# A nanobody against a phage head decoration protein

How can a binder grip a surface with so few large side chains to hold? This site on a bacteriophage head decoration protein centers on a loop of alanine, glycine and threonine, between a helix and a strand, with aspartates nearby. A binder must pair with exposed polar groups while fitting against small nonpolar ones.

Target sequence: MTSKETFTHYQPLGNSDPAHTATAPGGLSAKAPAMTPLMLDTSTRKLVAWDGTTDGAAVGILAVDADQTSTTLTYYKSGTFRYEDVLWPEAASDETKKRTAFAGTAISIV

Starting nanobody (VHH): EVQLVESGGGLVQAGGSLRLSCVASGIILEYHKIAWYRQPPGNERDWVATIVDKYTVEADSVKGRFTVSRDNAKNTLYLQMNSLEPEDTATYYCWDANLEIWGQGTLVTVSS

Predicted structure:
């Protein structure tokens, strides 16, 4: 059962598509807040925090706070997100790498 | 109707070069996130390169050899492929990330 929305319209900043979510196995090593970029761990095939350095490796954005006990993560697989709203890892010092982190996905950073 | 049509594929010897084109209709490419993917025989589609706004990025496996670019006047996306290797053999697709639509693909075969 869905709860009633408190407002009739929500429109993200700019010209954006609605964000869509998915779930996948989680492999977080620590607590991660919503809006953390995610990548697939190549050995486990589980979602982990994006390392901040591998070009185009981000696959989604964490939608709900999670931690190392979270066996399933809910994440955005598409949508338009403001650069300022994403919680970039400290290792990601290059703005170009951050803006292109989701290059192989339907996620856009504006 | 939005269409993406790839061309420029063919047979090329290792070490050679090809330039692929993706002509778009029904959208203005400049305002979209557009990518090249490739599907090697018997394998899944792999991301190759993306252009969005002023940014370009290429996958590590092709970095330094492949360059993505866009000609806004021609509404066309390009992939310049240099120093081709047999492992680059694949069908190359252009993909619009905003609409999640694919072109028909163009086959590149790199012979040793």
């Amino acid at each position: 059962m869905t709860s009633k929305e408190t407002f009739t319209h929500y429109q993200p900043l700019g010209n954006s598509d609605p964000a869509h979510t998915a779930t996948a196995p989680g492999g977080l090593s620590a607590k991660a807040p919503a809006m953390t970029p995610l990548m697939l761990d190549t050995s486990t095939r589980k979602l982990v925090a994006w390392d901040g350095t591998t070009d185009g490796a981000a696959v989604g954005i964490l939608a709900v706070d999670a931690d190392q006990t979270s066996t399933t993560l809910t994440y955005y697989k598409s949508g338009t997100f403001r650069y300022e709203d994403v919680l970039w890892p400290e290792a990601a010092s290059d703005e170009t790498k951050k803006r292109t982190a989701f290059a192989g996905t339907a996620i856009s950073i504006v | 109707e939005v269409q993406l049509v790839e061309s420029g594929g063919g047979l090329v010897q290792a070490g050679g070069s090809l330039r692929l084109s993706c002509v778009a209709s029904g959208i203005i490419l400049e305002y979209h996130k557009i990518a090249w993917y490739r599907q090697p025989p018997g394998n899944e589609r792999d991301w190759v390169a993306t252009i969005v706004d002023k940014y370009t990025v290429e996958a590590d496996s092709v970095k330094g050899r492949f360059t993505v670019s866009r000609d806004n006047a021609k509404n066309t996306l390009y992939l310049q492929m240099n120093s081709l290797e047999p492992e680059d053999t694949a069908t190359y697709y252009c993909w619009d990330a905003n609409l999640e639509i694919w072109g028909q693909g163009t086959l590149v075969t790199v012979s040793s």

All structures and binding outcomes here are computed, not measured. Numbering runs sequentially along each chain and follows no antibody scheme. Mutations are always in the binder, and each trial is built on and compared with the incumbent, the best design so far.

## CDR2 and CDR1 at the helix and loop

Q: Does Y55L weaken or strengthen predicted binding to the target?

A: It weakens it. In CDR2, Y55 rests against the target's helix at T96 and T100. With leucine, no reliable pose emerges, perhaps because a branched side chain covers the helix less well than a flat ring.

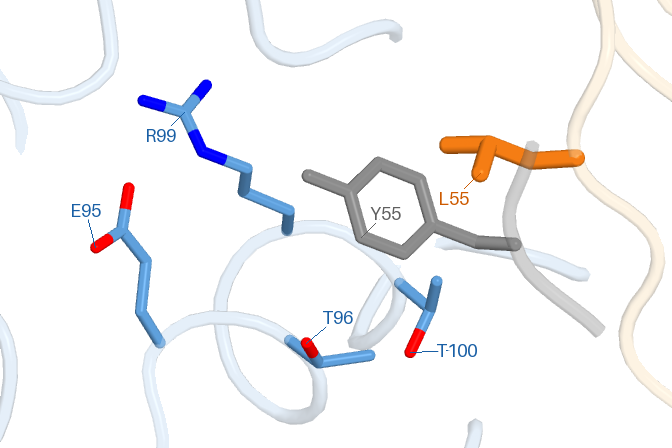
Y55L beside target E95, T96, R99 and T100, with the old side chain gray, the new one orange and target residues blue. The close-ups each come from a single predicted structure, whose polar contacts are dashed; the description keeps to bonds found in a majority of the models.

Q: Can K33S be regarded as beneficial for engagement of the target?

A: No, it is predicted to be detrimental. K33, in CDR1, hydrogen-bonds to the backbone of target F102, T105 and I107 and lies against A103. Serine is probably too short to reach those groups, and the complex becomes uncertain.

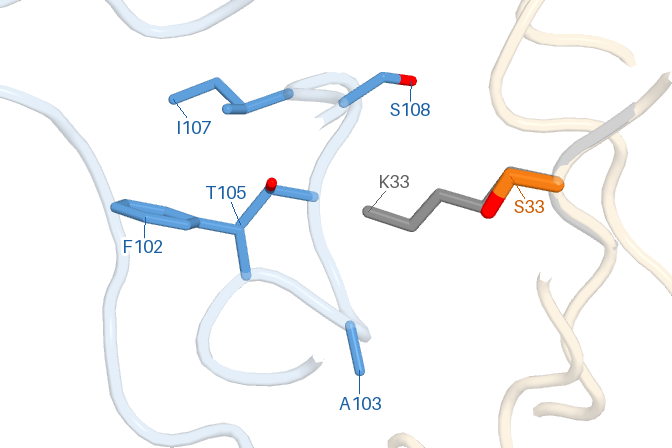
K33S, overlaid on the earlier pose, near target F102, T105 and I107.

Q: Is the combination K33T, A97V and N98D harmful or helpful to the modelled complex?

A: Harmful. In CDR3, A97 only grazes target T105 and A106, and N98 grazes target D17. The variant cannot be placed with confidence. Losing the lysine's hydrogen bonds is a likely cause, though an aspartate near D17 could also repel.

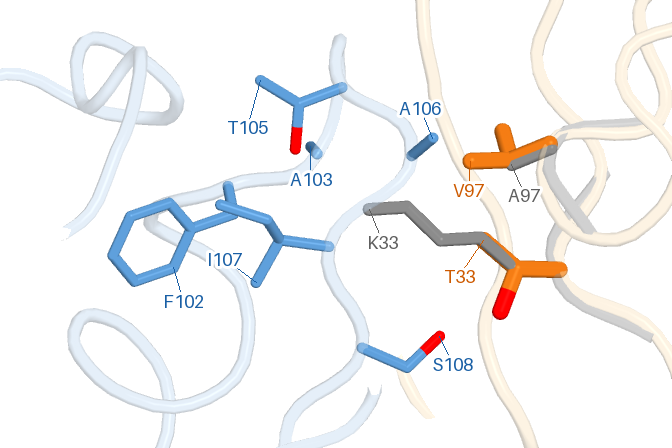
K33T and A97V, overlaid on the earlier pose, near target F102, T105 and A106.

## CDR3 and the neighboring strand

Q: Does I101L make this nanobody a better predicted binder?

A: No, it is about the same. Neither isoleucine nor leucine at this CDR3 position makes lasting contact with the target, which may explain the tolerance. The incumbent keeps I101.

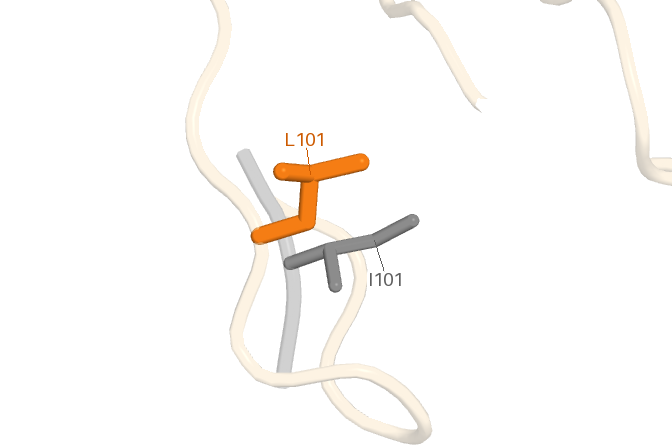
I101L, with no target residue close enough to draw.

Q: True or false: E100S strengthens predicted binding.

A: False; it gets weaker. The binder's E100 merely brushes target A106, yet serine leaves the pose unresolved. So faint a contact does not explain the loss.

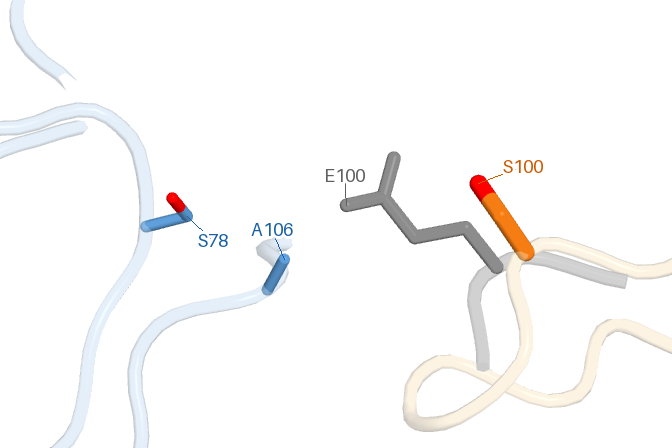
E100S near target S78 and A106.

Q: Do K33R, Y55R and A97K together weaken or strengthen predicted binding?

A: They weaken it, and no dependable pose remains. Arginine keeps the charge of K33, but its broad tip may not fit the same backbone groups. The binder also loses its ring on the target's helix and gains bulk near target A106, so blame cannot be assigned.

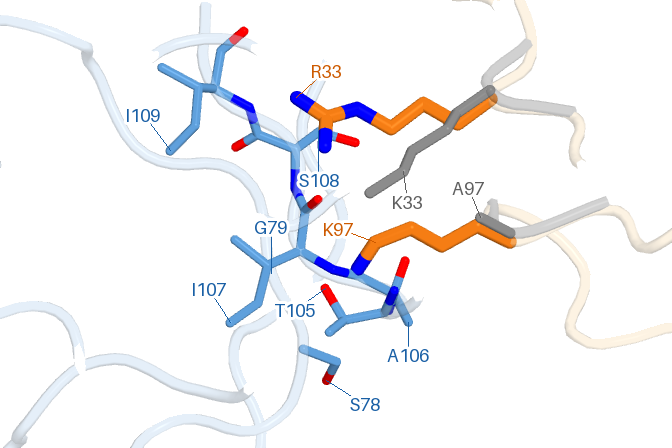
K33R and A97K, overlaid on the earlier pose, near target T105, A106, I107 and S108.

Q: Can N98R be regarded as beneficial for engaging the target?

A: No, the prediction is that it is detrimental. N98 lies just within reach of target D17, so arginine could in principle form a salt bridge. Instead the binder's placement becomes unclear; a nearby opposite charge is apparently not enough.

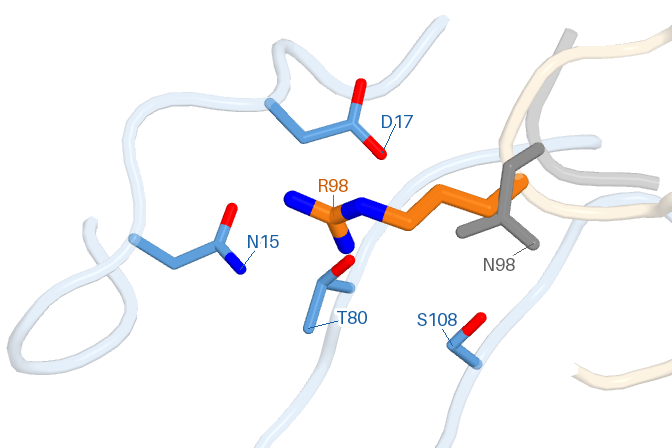
N98R near target N15, D17 and S108.

## CDR2 around the target's A103

Q: Is T50I harmful or helpful to the predicted complex?

A: Harmful. The binder's T50 sits against target A103 and hydrogen-bonds to its backbone. Isoleucine is larger and has no hydroxyl, so it probably forfeits that bond or crowds the loop. No trustworthy pose is found.

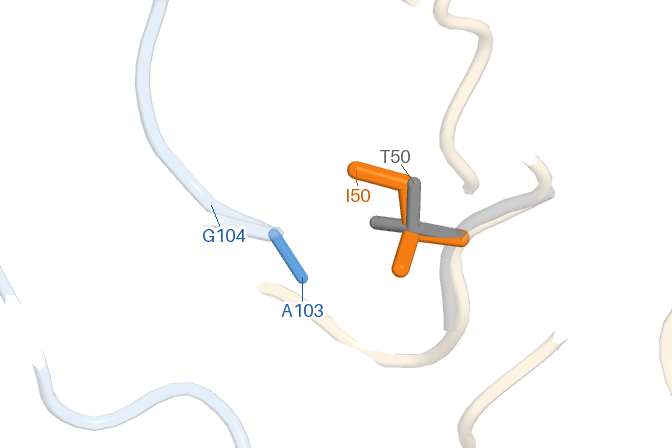
T50I, overlaid on the earlier pose, beside target A103 and G104.

Q: Does V57L make the nanobody a better binder in the predictions?

A: Yes, a far better one. In CDR2, V57 touches target D55 and T100. Leucine keeps both contacts and also reaches A103, suggesting that its extra carbon fills a gap between helix and loop. Elsewhere, the binder's N98 gains a hydrogen bond to target S108. This variant becomes the incumbent.

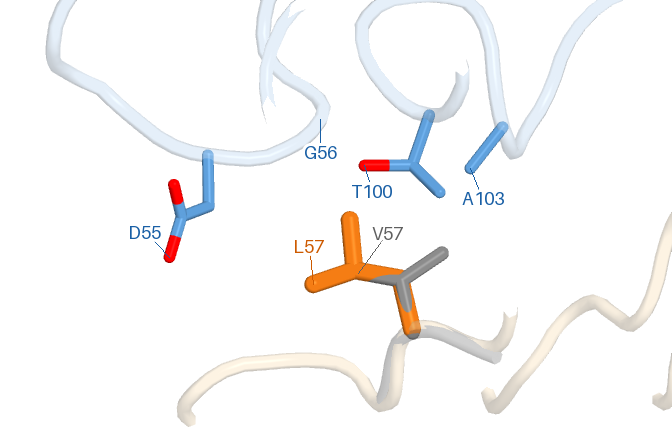
V57L, with the old binder overlaid on the new pose, among target D55, G56, T100 and A103.

Q: True or false: Y31P, L57W and N98Q together strengthen predicted binding.

A: False; it gets much weaker, with no credible pose. Y31, in CDR1, has no stable target contact, but proline could distort its loop. Tryptophan may overfill the space L57 occupies, and glutamine may miss the bond to target S108. These effects cannot be separated.

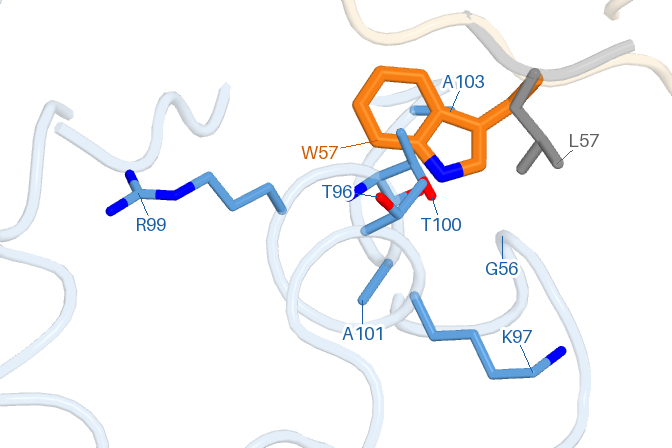
L57W, overlaid on the earlier pose, near target G56, T100 and A103.

## The flanks of the site

Q: Does N98F weaken or strengthen modelled binding?

A: It weakens it. The binder trades its hydrogen bond to target S108 for a ring lying against target S16 and D17. An aromatic ring may be poor compensation beside such polar residues.

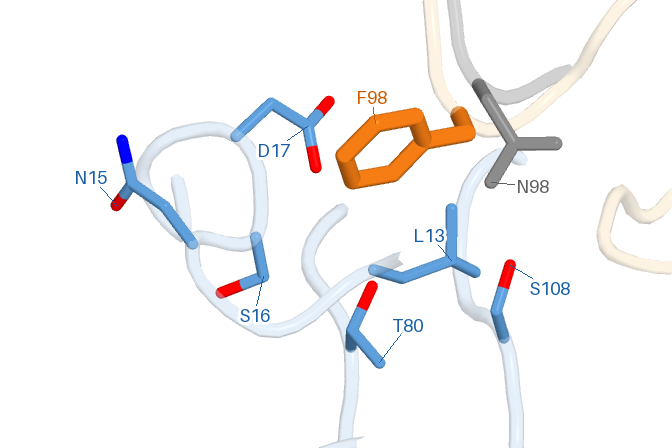
N98F near target S16, D17 and S108.

Q: Can I34M, Y55F and N98I together be regarded as beneficial?

A: Yes, they are predicted to be beneficial. In the incumbent, Y55 contacts target T96 and R99; phenylalanine keeps both and adds E95, so the hydroxyl seems dispensable. I98 gives up the bond to target S108 and rests on D17, which suggests that losing this bond is not the whole story for N98F. CDR1 position 34 makes no persistent target contact before or after. No single mutation can be credited, and all three pass into the new incumbent.

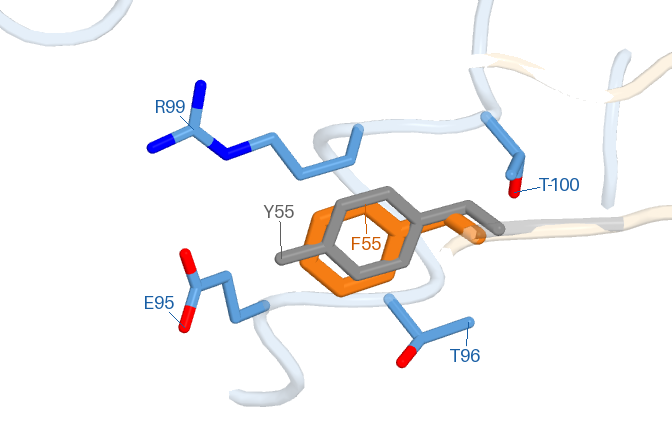
Y55F against target E95, T96, R99 and T100.

## Packing along the central loop and helix

Q: Is the set T56P, W95N and A97S harmful or helpful to the predicted complex?

A: Very harmful; the binder has no clear placement. W95, at the base of CDR3, covers target T105 and A106, which a small polar asparagine is unlikely to manage. The binder's T56 and A97 hardly contact the target, though proline could reshape CDR2, so the cause is uncertain.

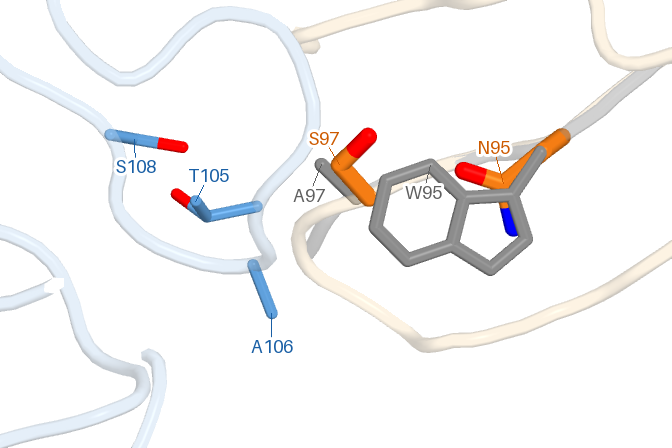
A97S and W95N, overlaid on the earlier pose, near target T105, A106 and S108.

Q: Does L57V make this a better predicted binder?

A: No, a far worse one. L57 spans target D55, T100 and A103, and restoring valine leaves no convincing pose. This mirrors V57L and supports the inference that leucine's reach matters, even with the later mutations present.

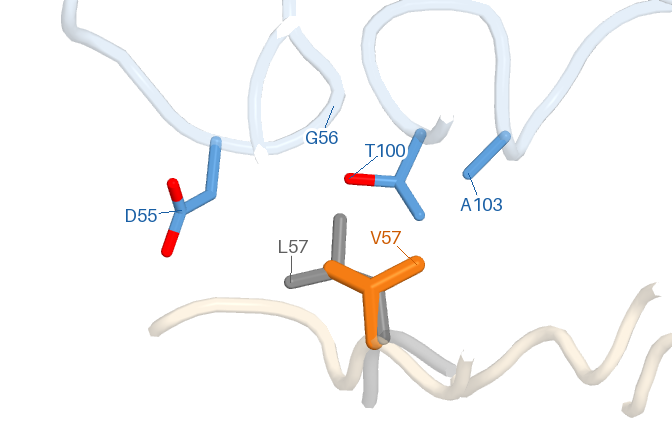
L57V among target D55, G56, T100 and A103.

Q: True or false: W95H strengthens predicted binding.

A: False; it becomes far weaker, and the arrangement of the complex is in doubt. Histidine is aromatic, but smaller and more polar than tryptophan. Target T105 and A106 appear to need the broader nonpolar face.

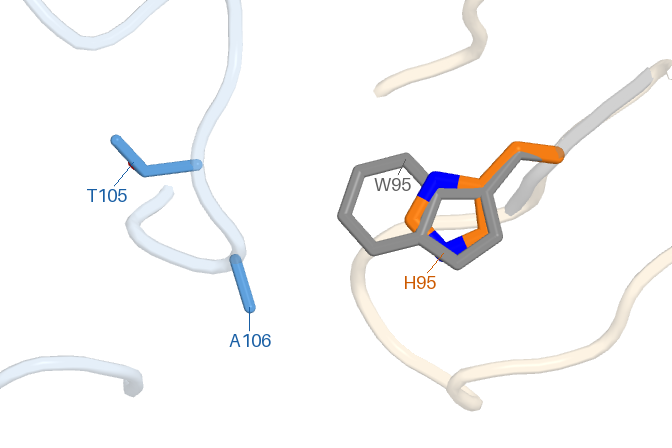
W95H, overlaid on the earlier pose, beside target T105 and A106.

Q: Do F55Y, I98N and E100R together weaken or strengthen predicted binding?

A: They weaken it greatly, despite new polar contacts. Y55 hydrogen-bonds to target E95 and lies on T96, R99 and T100. N98 exchanges packing on target D17 for the bond to S108. Where E100 rested on target A106, R100 forms a salt bridge with D17 and a hydrogen bond to H20. These contacts do not explain the decline, and the two reversions obscure the arginine's share.

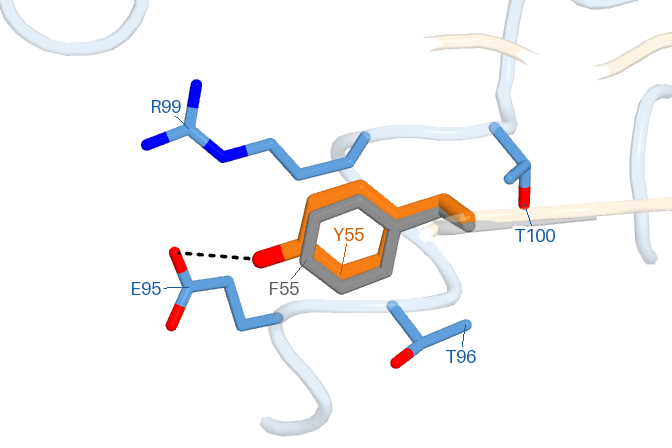
F55Y, with the old binder overlaid on the new pose, against target E95, T96, R99 and T100.

Q: Can K33Y, F55Y and T56Q be regarded as beneficial in combination?

A: No, they are predicted to be strongly detrimental, and no pose is well supported. Tyrosine is unlikely to reproduce the three backbone bonds of K33. That makes it the main suspect, since Y55 has contacted the target's helix before and T56 only skims target T100, but it is not isolated.

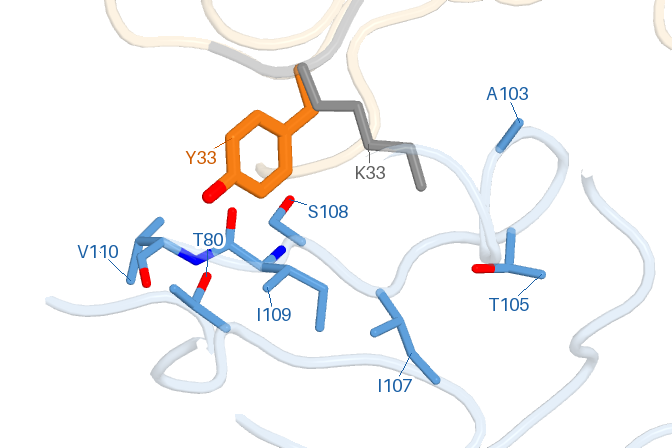
K33Y, overlaid on the earlier pose, near target A103, T105, I107 and S108.

Q: Are K33P, L57F and E100L together harmful or helpful to the modelled complex?

A: Very harmful, leaving the pose undetermined. Proline cannot donate the lysine's hydrogen bonds, phenylalanine may crowd the space beside target T100 and A103, and leucine replaces the glutamate resting on target A106. Any of these could contribute.

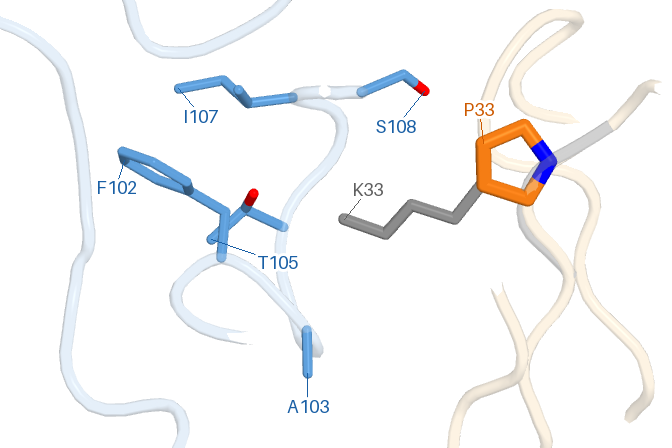
K33P, overlaid on the earlier pose, near target F102, T105 and I107.

Q: Do L57Y, W95L and E100V make the nanobody a better predicted binder?

A: No, a much worse one, without a reliable pose. Tyrosine adds bulk where L57 meets target T100 and A103, leucine offers less cover for target T105 and A106, and valine removes the binder's E100 carboxylate. Their individual costs are unknown.

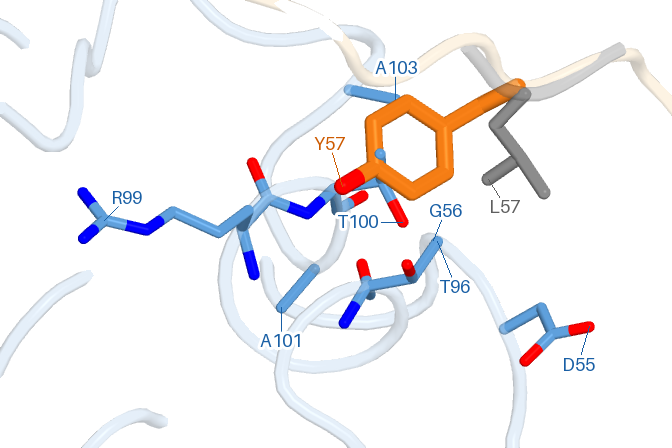
L57Y, overlaid on the earlier pose, near target D55, T100 and A103.

## What the target asks of a binder

The best design carries I34M, Y55F, V57L and N98I. It is predicted to bind far better than the starting nanobody, with moderate confidence in its interface.

Final sequence: EVQLVESGGGLVQAGGSLRLSCVASGIILEYHKMAWYRQPPGNERDWVATIVDKFTLEADSVKGRFTVSRDNAKNTLYLQMNSLEPEDTATYYCWDAILEIWGQGTLVTVSS

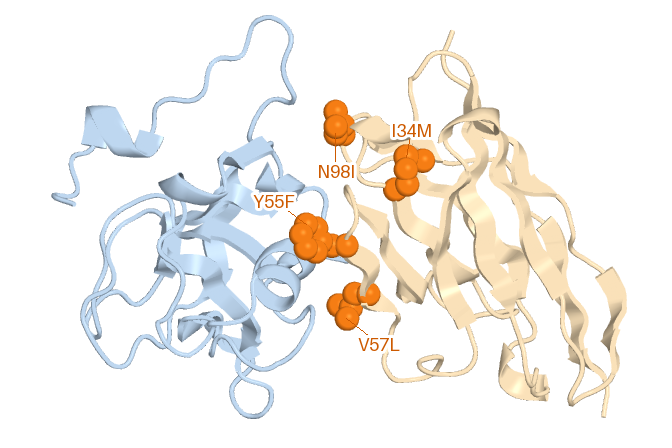
The final complex, with the target pale blue, the binder pale orange and side chains that differ from the start as orange spheres.

The predictions favor hydrogen bonds to the backbone of the target's central loop. The binder's K33 serves target F102, T105 and I107, while its T50 serves A103. In the binder's framework, Y37 bonds to target G104, W47 lies on A103 and G104, and K63 pairs with target D55, although these three are never varied.

Around those bonds, the predictions favor closely sized nonpolar side chains on the binder: leucine at 57, the clearest single gain; tryptophan at 95, over target T105 and A106; and an aromatic ring at 55, against the helix. Isoleucine at 98 and methionine at 34 are supported only alongside F55. Glutamate at 100 is favored for reasons the contacts leave unclear.

The modelled results argue against replacing the binder's K33 or T50, shrinking W95 or L57, and placing arginine or phenylalanine at 98. Aromatics at 57 and arginine at 100 also fare poorly, though only in combinations. An added salt bridge or hydrogen bond is no guarantee of better predicted binding.